Mutating a Minibinder Against the UPF0102 Protein QS721_08475

The target is QS721_08475, a UPF0102 family protein from Endozoicomonadaceae. The sequence used here may represent one domain of it.

Target sequence: MPWTLRKINHQGEKAEKSALQYLKKQGLKFLSKNFACTYGELDLIMLDSDTLTFIEVRFRSKSRFGSPAESITQSKMKKIRMAANIFLQHNSQHKRRFCRFDAVTITHDDDSNQNRLQWTKGAF

The site spans a target helix carrying R81, M82, N85 and I86, a neighboring strand running from C99 to F101, and a loop from K121 to F124. Target Y39, F98 and the acidic D48 and D50 also line this surface. The binder is a 65-residue helical protein that meets it mainly through its first helix, with additions from the following loop and second helix.

Starting binder: MTKEEKKRKKILELSFIAVSLYLSAGGQIKLSFEEPGNEIYLKNAKENLKEFIETMEALIKELEE

Predicted structure:
Amino acid sequence: MPWTLRKINHQGEKAEKSALQYLKKQGLKFLSKNFACTYGELDLIMLDSDTLTFIEVRFRSKSRFGSPAESITQSKMKKIRMAANIFLQHNSQHKRRFCRFDAVTITHDDDSNQNRLQWTKGAF
Amino acid sequence: MTKEEKKRKKILELSFIAVSLYLSAGGQIKLSFEEPGNEIYLKNAKENLKEFIETMEALIKELEE
């Protein structure tokens, strides 16, 4: 892997940790992270009260002007939905819960050297 | 994969997607009651329910073939 791509993977891991800490502060209960199956992968799985919440975590840098924030593609959404179904099959205690798919986007502003977190509930 | 194996896989995938769409629409409706001034939640739920219906129609078609 090129050095630049290795650094991007590290930033993604930091973004996931920041998202988890933020969501815990908002009162969500942690269940699982980095769940993987044949169909796809789930970044964070948490409870928002009694709602089973699957959270996709994204990291962006504002120093890349002209690059629009990538939305979650339809193909990625389908993979996330399929992986969520597998998670529910393995965790039948959650099968009667409402479900939700959220997005957390962490944007790093190189000019201010600060991160901003945007939590979009029920994003898809 | 054989033709029949591909069809069985498609049926399973449509089933998984349909369940997820229905359940997530429920979560979005719940959000609309928790945050009643935010119109996006019901809009998103409506979109998921429309896709759920289309997915169920596709699933029924695969089962009839």
């Amino acid at each position: 892997m090129p050095w630049t791509l290795r650094k991007i993977n590290h930033q993604g891991e930091k973004a996931e940790k920041s998202a988890l800490q933020y969501l815990k502060k908002q009162g969500l209960k942690f269940l699982s992270k980095n769940f993987a199956c044949t169909y796809g992968e789930l970044d964070l799985i948490m409870l928002d009260s009694d709602t089973l919440t699957f959270i996709e975590v994204r990291f962006r840098s504002k120093s890349r002007f002209g690059s629009p924030a990538e939305s979650i593609t339809q193909s990625k959404m389908k993979k996330i939905r399929m992986a969520a179904n597998i998670f529910l099959q393995h965790n039948s205690q959650h099968k009667r819960r409402f479900c939700r798919f959220d997005a957390v986007t962490i944007t790093h502003d190189d000019d201010s050297n600060q991160n901003r977190l945007q939590w979009t509930k029920g994003a898809f | 994969m054989t033709k029949e194996e591909k069809k069985r896989k498609k049926i399973l995938e449509l089933s998984f997607i349909a369940v997820s769409l229905y359940l997530s629409a429920g979560g979005q409706i719940k959000l609309s009651f928790e945050e009643p001034g935010n119109e996006i939640y019901l809009k998103n739920a409506k979109e998921n329910l429309k896709e759920f219906i289309e997915t169920m129609e596709a699933l029924i078609k695969e089962l009839e073939e």

All structures here are predicted, and every effect described comes from a model's assessment of the interface, not from measurement. Each variant is compared with the parent, meaning the best design up to that point.

1. V19A/K30A, a pair of mutations in the first helix, is expected to hurt badly. In the parent, binder V19 only grazes target N85, while binder K30 forms a salt bridge with target D50, hydrogen bonds to target T51 and rests against target F98. The variant has no reliable predicted placement, so its contacts cannot be read. Losing the lysine's charge and reach is a plausible cause, but the two mutations are not tested separately.

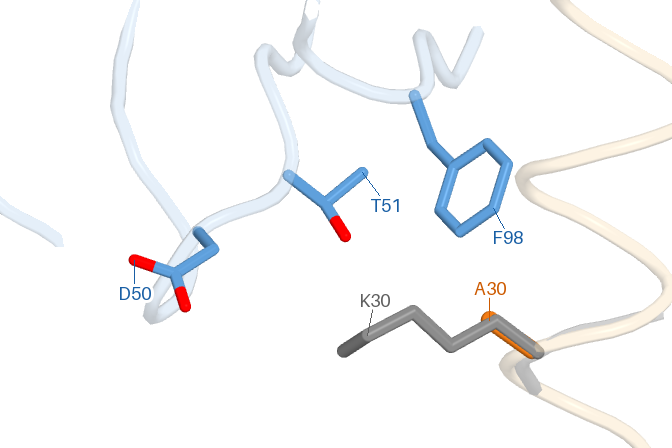
K30A is shown near target D50, T51 and F98, with the old side chain in gray, the new one in orange and target residues in blue. Dashes in these pictures mark polar contacts in a single prediction; the text counts only contacts that most of the models share.

2. G26W, also in the first helix, is expected to hurt severely. Binder G26 makes only marginal contact with target F98, and with tryptophan there the model cannot settle on a binding arrangement. An aromatic neighbor can look like an invitation to add another ring, but a glycine facing the target may mark a place with little room. The bulky indole probably does not fit.

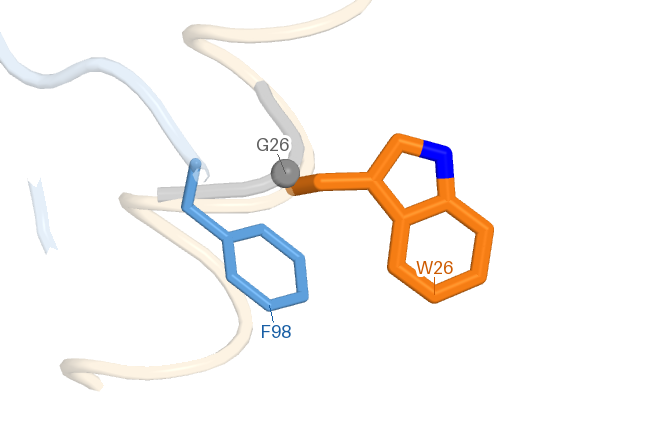
G26W is shown beside target F98.

3. F16D is expected to hurt. From the first helix, binder F16 lies against target Y39, M82, N85 and I86, a largely nonpolar patch. Aspartate gives up this packing and keeps only a newly formed backbone hydrogen bond to target N85. Binder I17 also loses contact with target M82, and binder S20 loses its hydrogen bond to target R81, although binder S24 gains one to the backbone of target F124. A short, charged side chain seems a poor substitute for a ring that covers a greasy surface.

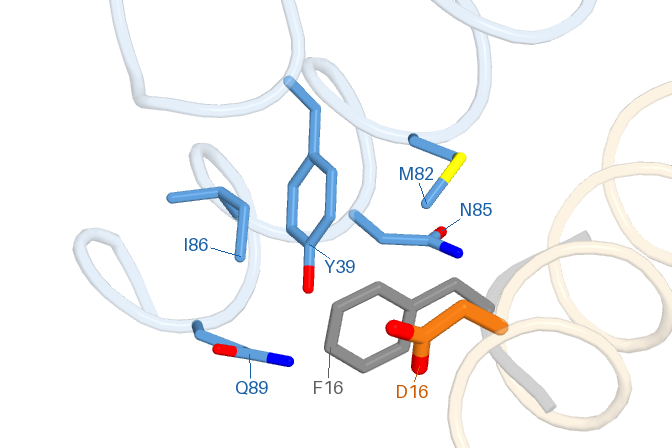
F16D is shown with target Y39, M82, N85, I86 and Q89.

4. V19N, one turn further along that helix, is expected to help. Where valine merely brushes target N85, asparagine hydrogen bonds to it, and the backbone of binder F16 gains a hydrogen bond to the same residue. Amide side chains can both donate and accept hydrogen bonds, so the improvement likely comes from giving target N85 a well-matched partner. This variant becomes the parent.

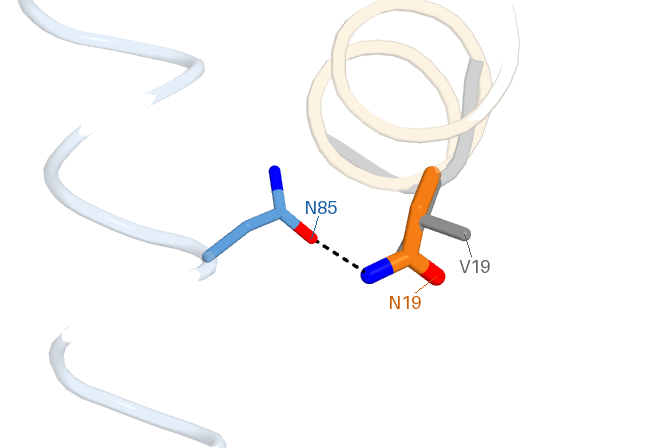
V19N is shown next to target N85.

5. With S24T in the first helix, the change is expected to hurt greatly. Binder S24 hydrogen bonds to target R81 and sits against target F101. Threonine keeps both interactions and adds contact with target C99, while binder Q28 gains a hydrogen bond to the backbone of target F124. These contacts do not explain the result. The extra methyl group may crowd a tight spot, and branching at the beta carbon is generally less comfortable in a helix.

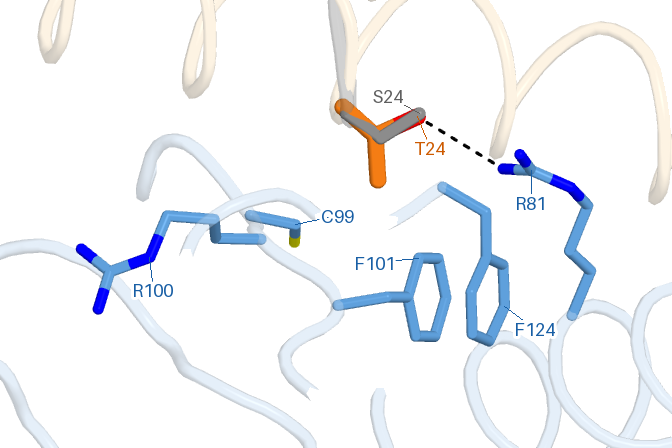
S24T is shown among target R81, C99, R100, F101 and F124.

6. N44K, in the second helix, is expected to help. Binder N44 hydrogen bonds to the backbone of target G122. Lysine instead bonds to the backbone of target A123 and packs against that residue. Its longer, flexible chain may suit this loop because it can offer an amino group to a backbone carbonyl while laying its carbon atoms along the surface. The mutation is kept, and the parent now carries V19N/N44K.

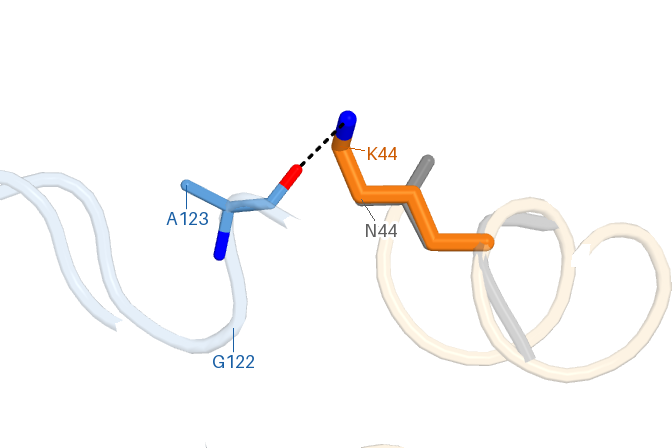
N44K is shown with target G122 and A123.

7. N19S/K44Q changes one position in each helix and is expected to hurt substantially. Binder S19 still hydrogen bonds to target N85, but binder Q44 only skims target G122 and A123, without the lysine's hydrogen bond. The backbone hydrogen bond to target C99 moves from binder L23 to binder G27. Binder I17 also loses contact with target R81, while binder K30 gains contact with target F98. The weakened hold on the target loop may matter, though the serine could be equally responsible: keeping a hydrogen bond does not guarantee keeping its geometry.

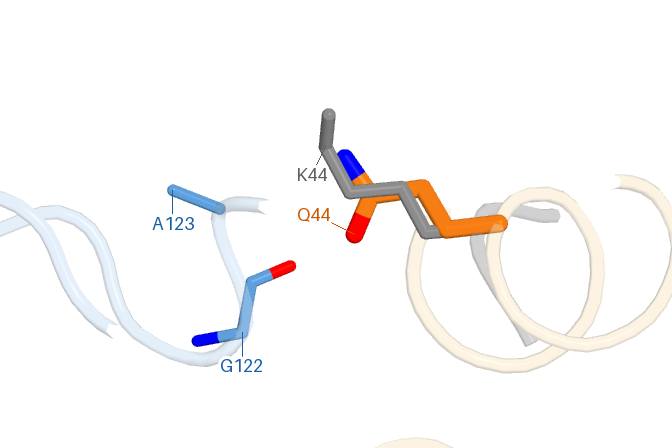
K44Q is shown with target G122 and A123.

8. R8I, early in the first helix, is expected to make no real difference. Neither arginine nor isoleucine makes a consistent contact with the target. Even a swap from charged to hydrophobic can pass unnoticed when it lies away from the interface. The parent is unchanged.

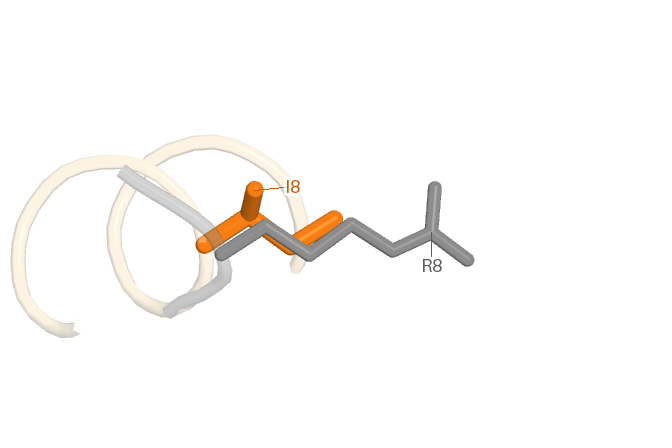
R8I is shown with no target residue near enough to be drawn.

9. Together, the first-helix mutations I17L/E34R are expected to help. Binder I17 touches target K78, R81 and M82, whereas leucine packs only against M82. Binder E34 has no lasting target contact, but arginine forms a salt bridge with target D48, despite also approaching the positively charged target R100 and K121. Binder Y22, L23 and K30 all gain packing against target F98. The new charge pair may secure this end of the helix, and leucine generally favors helices more than isoleucine does, but this variant cannot divide the credit. Both mutations join V19N/N44K in the parent.

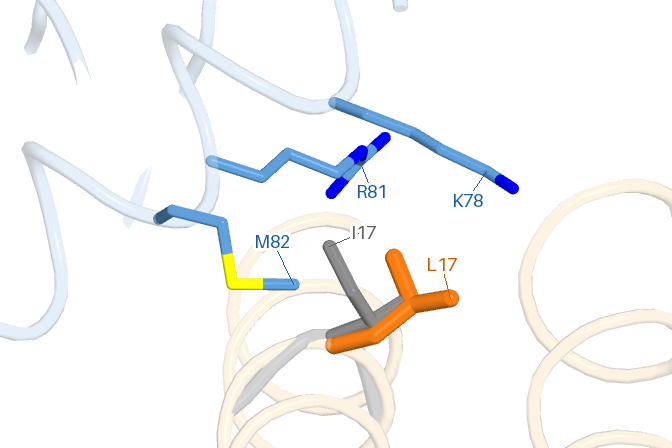
I17L is shown with target K78, R81 and M82.

10. Q28M, in the first helix, is expected to leave things about where they are. Binder Q28 hydrogen bonds to the backbone of target G122, and methionine trades that bond for packing against target R100 and G122. Binder K44 picks up a hydrogen bond to the G122 backbone, while binder F16 loses contact with target M82. The gains and losses appear to balance, and the parent keeps glutamine.

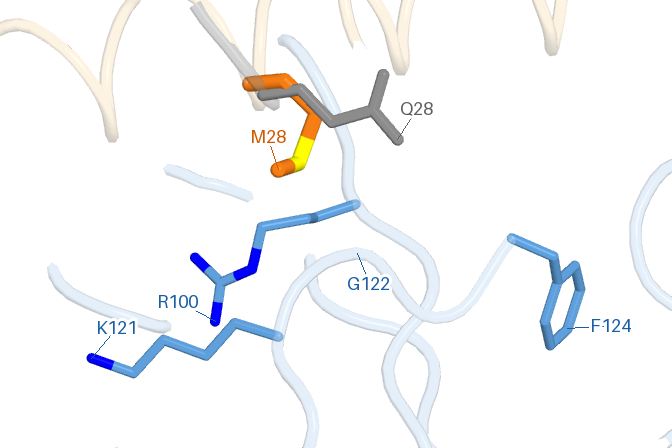
Q28M is shown with target R100, K121, G122 and F124.

11. Y22K/L31D, both in the first helix, is expected to hurt sharply. In the parent, binder Y22 packs against target F98, and binder L31 lies against target R100 and K121. The model finds no trustworthy placement for the variant. Aspartate might seem a natural partner for those basic residues, but their long side chains also offer nonpolar surface that leucine can cover. The loss of that packing, of the aromatic contact at binder position 22, or of both could account for the result.

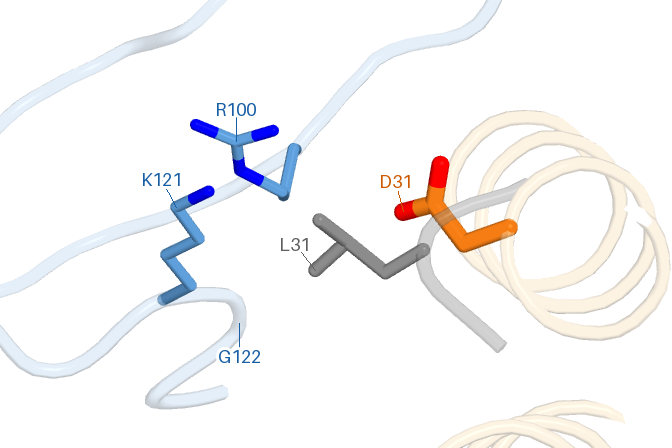
L31D is shown with target R100, K121 and G122.

12. S24T, now made in a parent that also carries I17L/E34R/N44K, is again expected to hurt greatly. Threonine retains the serine's hydrogen bond to target R81 and its contact with target F101, and binder Q28 gains packing against target G122. However, binder S20, a turn away, loses its backbone hydrogen bond to target R81 and its packing against target F101. A similar outcome in two backgrounds suggests that the position tolerates added bulk or branching poorly, even when the hydroxyl is preserved.

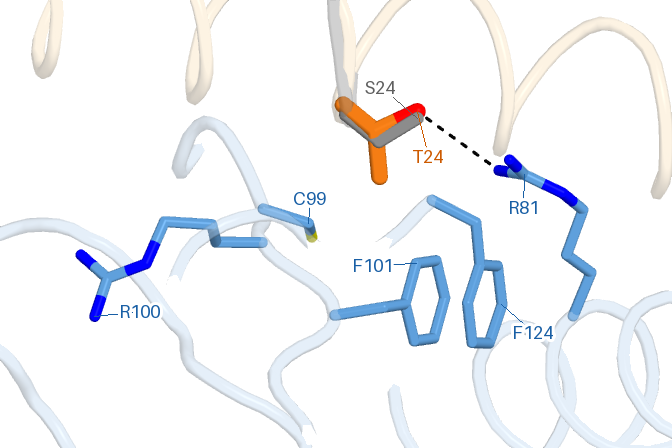
S24T in this parent is shown among target R81, C99, R100, F101 and F124.

13. At the end of the first helix, R34H is expected to hurt. The salt bridge from binder R34 to target D48 disappears, and histidine finds no steady partner. Binder S20 also loses a hydrogen bond to target R81. Histidine is shorter and mostly uncharged at neutral pH, so it probably lacks the reach and charge needed here. This supports a role for arginine in variant 9 and suggests that its salt bridge outweighs repulsion from target R100 and K121, although the contribution of I17L remains unknown.

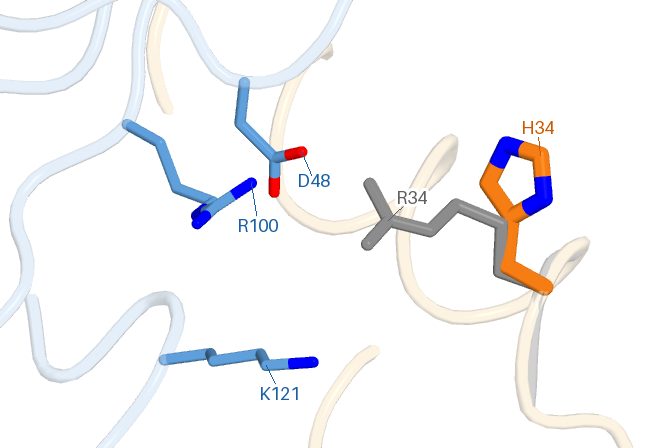
R34H is shown with target D48, R100 and K121.

14. G27I/E35A, which alters the first helix and the loop after it, is expected to hurt heavily. Binder G27 lightly touches target T51, F98, C99 and R100. Isoleucine packs against target R100, and the binder shifts position. Alanine, meanwhile, removes the salt bridge between binder E35 and target K121. Binder E13 gains a hydrogen bond to target Y39 and binder L17 reaches target K78 and R81, but binder F16 loses its packing on target Y39 and I86 and its backbone bond to target N85. Isoleucine may wedge the helix out of place, though the missing salt bridge could also be the cause.

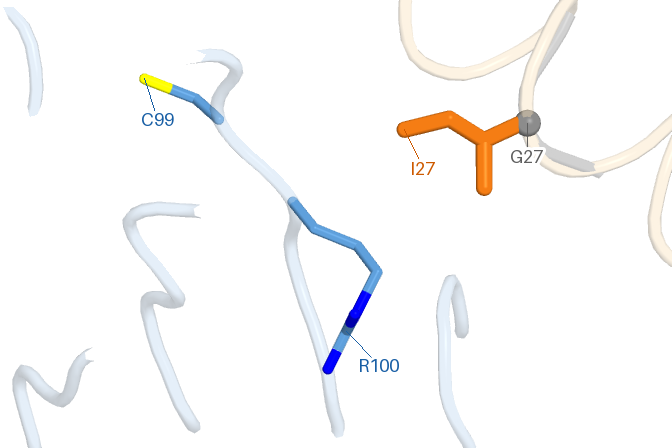
G27I is shown near target C99 and R100, with the old binder superimposed on the new pose.

15. L23V, in the first helix, is expected to hurt. Like leucine, valine packs against target F98 and C99 and keeps the backbone-to-backbone hydrogen bond with C99. The losses appear in its neighbors, as binder S20 leaves target F101 and binder Y22 leaves target F98. The shorter, beta-branched valine may fill the space less well and subtly change how the helix sits.

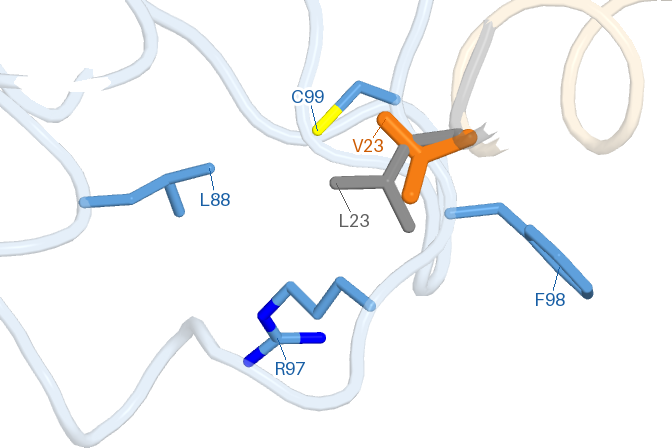
L23V is shown with target L88, R97, F98 and C99.

16. Q28L is expected to neither help nor hurt appreciably. Leucine at this first-helix position gives up the glutamine's hydrogen bond to the backbone of target G122 and makes only faint contact with that residue. As with Q28M, binder K44 forms a hydrogen bond to that backbone, which may explain why the glutamine is replaceable. The parent is retained.

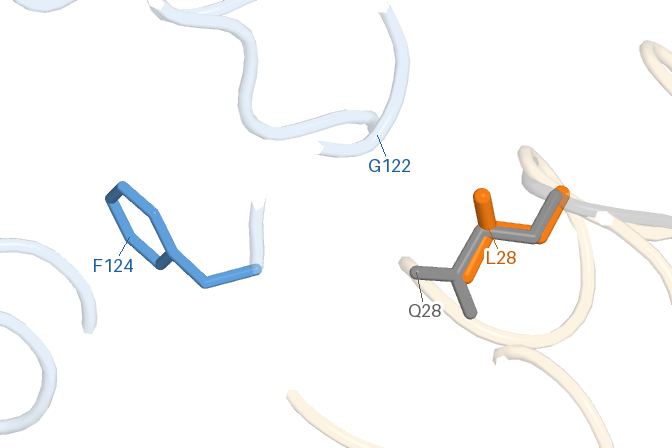
Q28L is shown with target G122 and F124.

The best design overall is variant 9, which carries I17L/V19N/E34R/N44K. It is predicted to be far better than the starting binder, and its interface is modelled with confidence.

Final binder: MTKEEKKRKKILELSFLANSLYLSAGGQIKLSFREPGNEIYLKKAKENLKEFIETMEALIKELEE

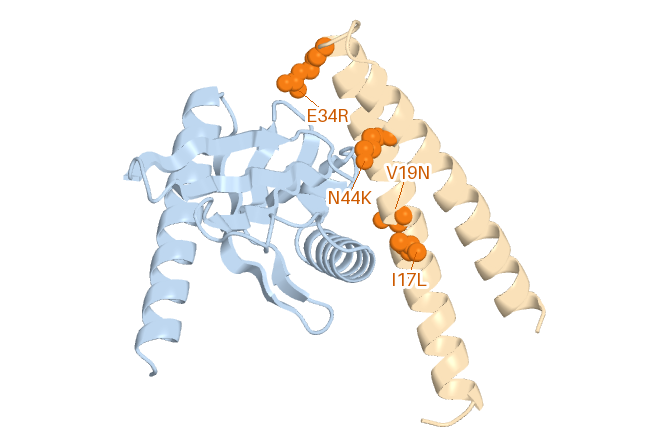
The final complex is shown with the target in pale blue, the binder in pale orange and the side chains that differ from the start as orange spheres.

Against this target, the predictions favor a closely seated helix with nonpolar side chains at binder positions 16 and 23: phenylalanine over target Y39, M82 and I86, and leucine against target F98 and C99. Between them, binder S20 and S24 hydrogen bond to target R81 and nestle against target F101. The favored polar additions are asparagine at binder position 19 for target N85, arginine at 34 for target D48, and lysine at 44 for the backbone of target A123. Binder L17 on target M82, Y22 on target F98, L31 on target R100 and K121, K30 paired with target D50, and E35 paired with target K121 also look worth keeping, though each was examined only alongside another mutation.

The predictions disfavor aspartate at binder position 16, valine at 23, threonine at 24, tryptophan at 26 and histidine at 34, and less certainly a bulky residue at 27. Binder positions 8 and 28 tolerate the substitutions tried. Where the helix lies close to the target, the models favor preserving side-chain size and shape, since even a conservative swap that keeps its own contacts can be expected to hurt.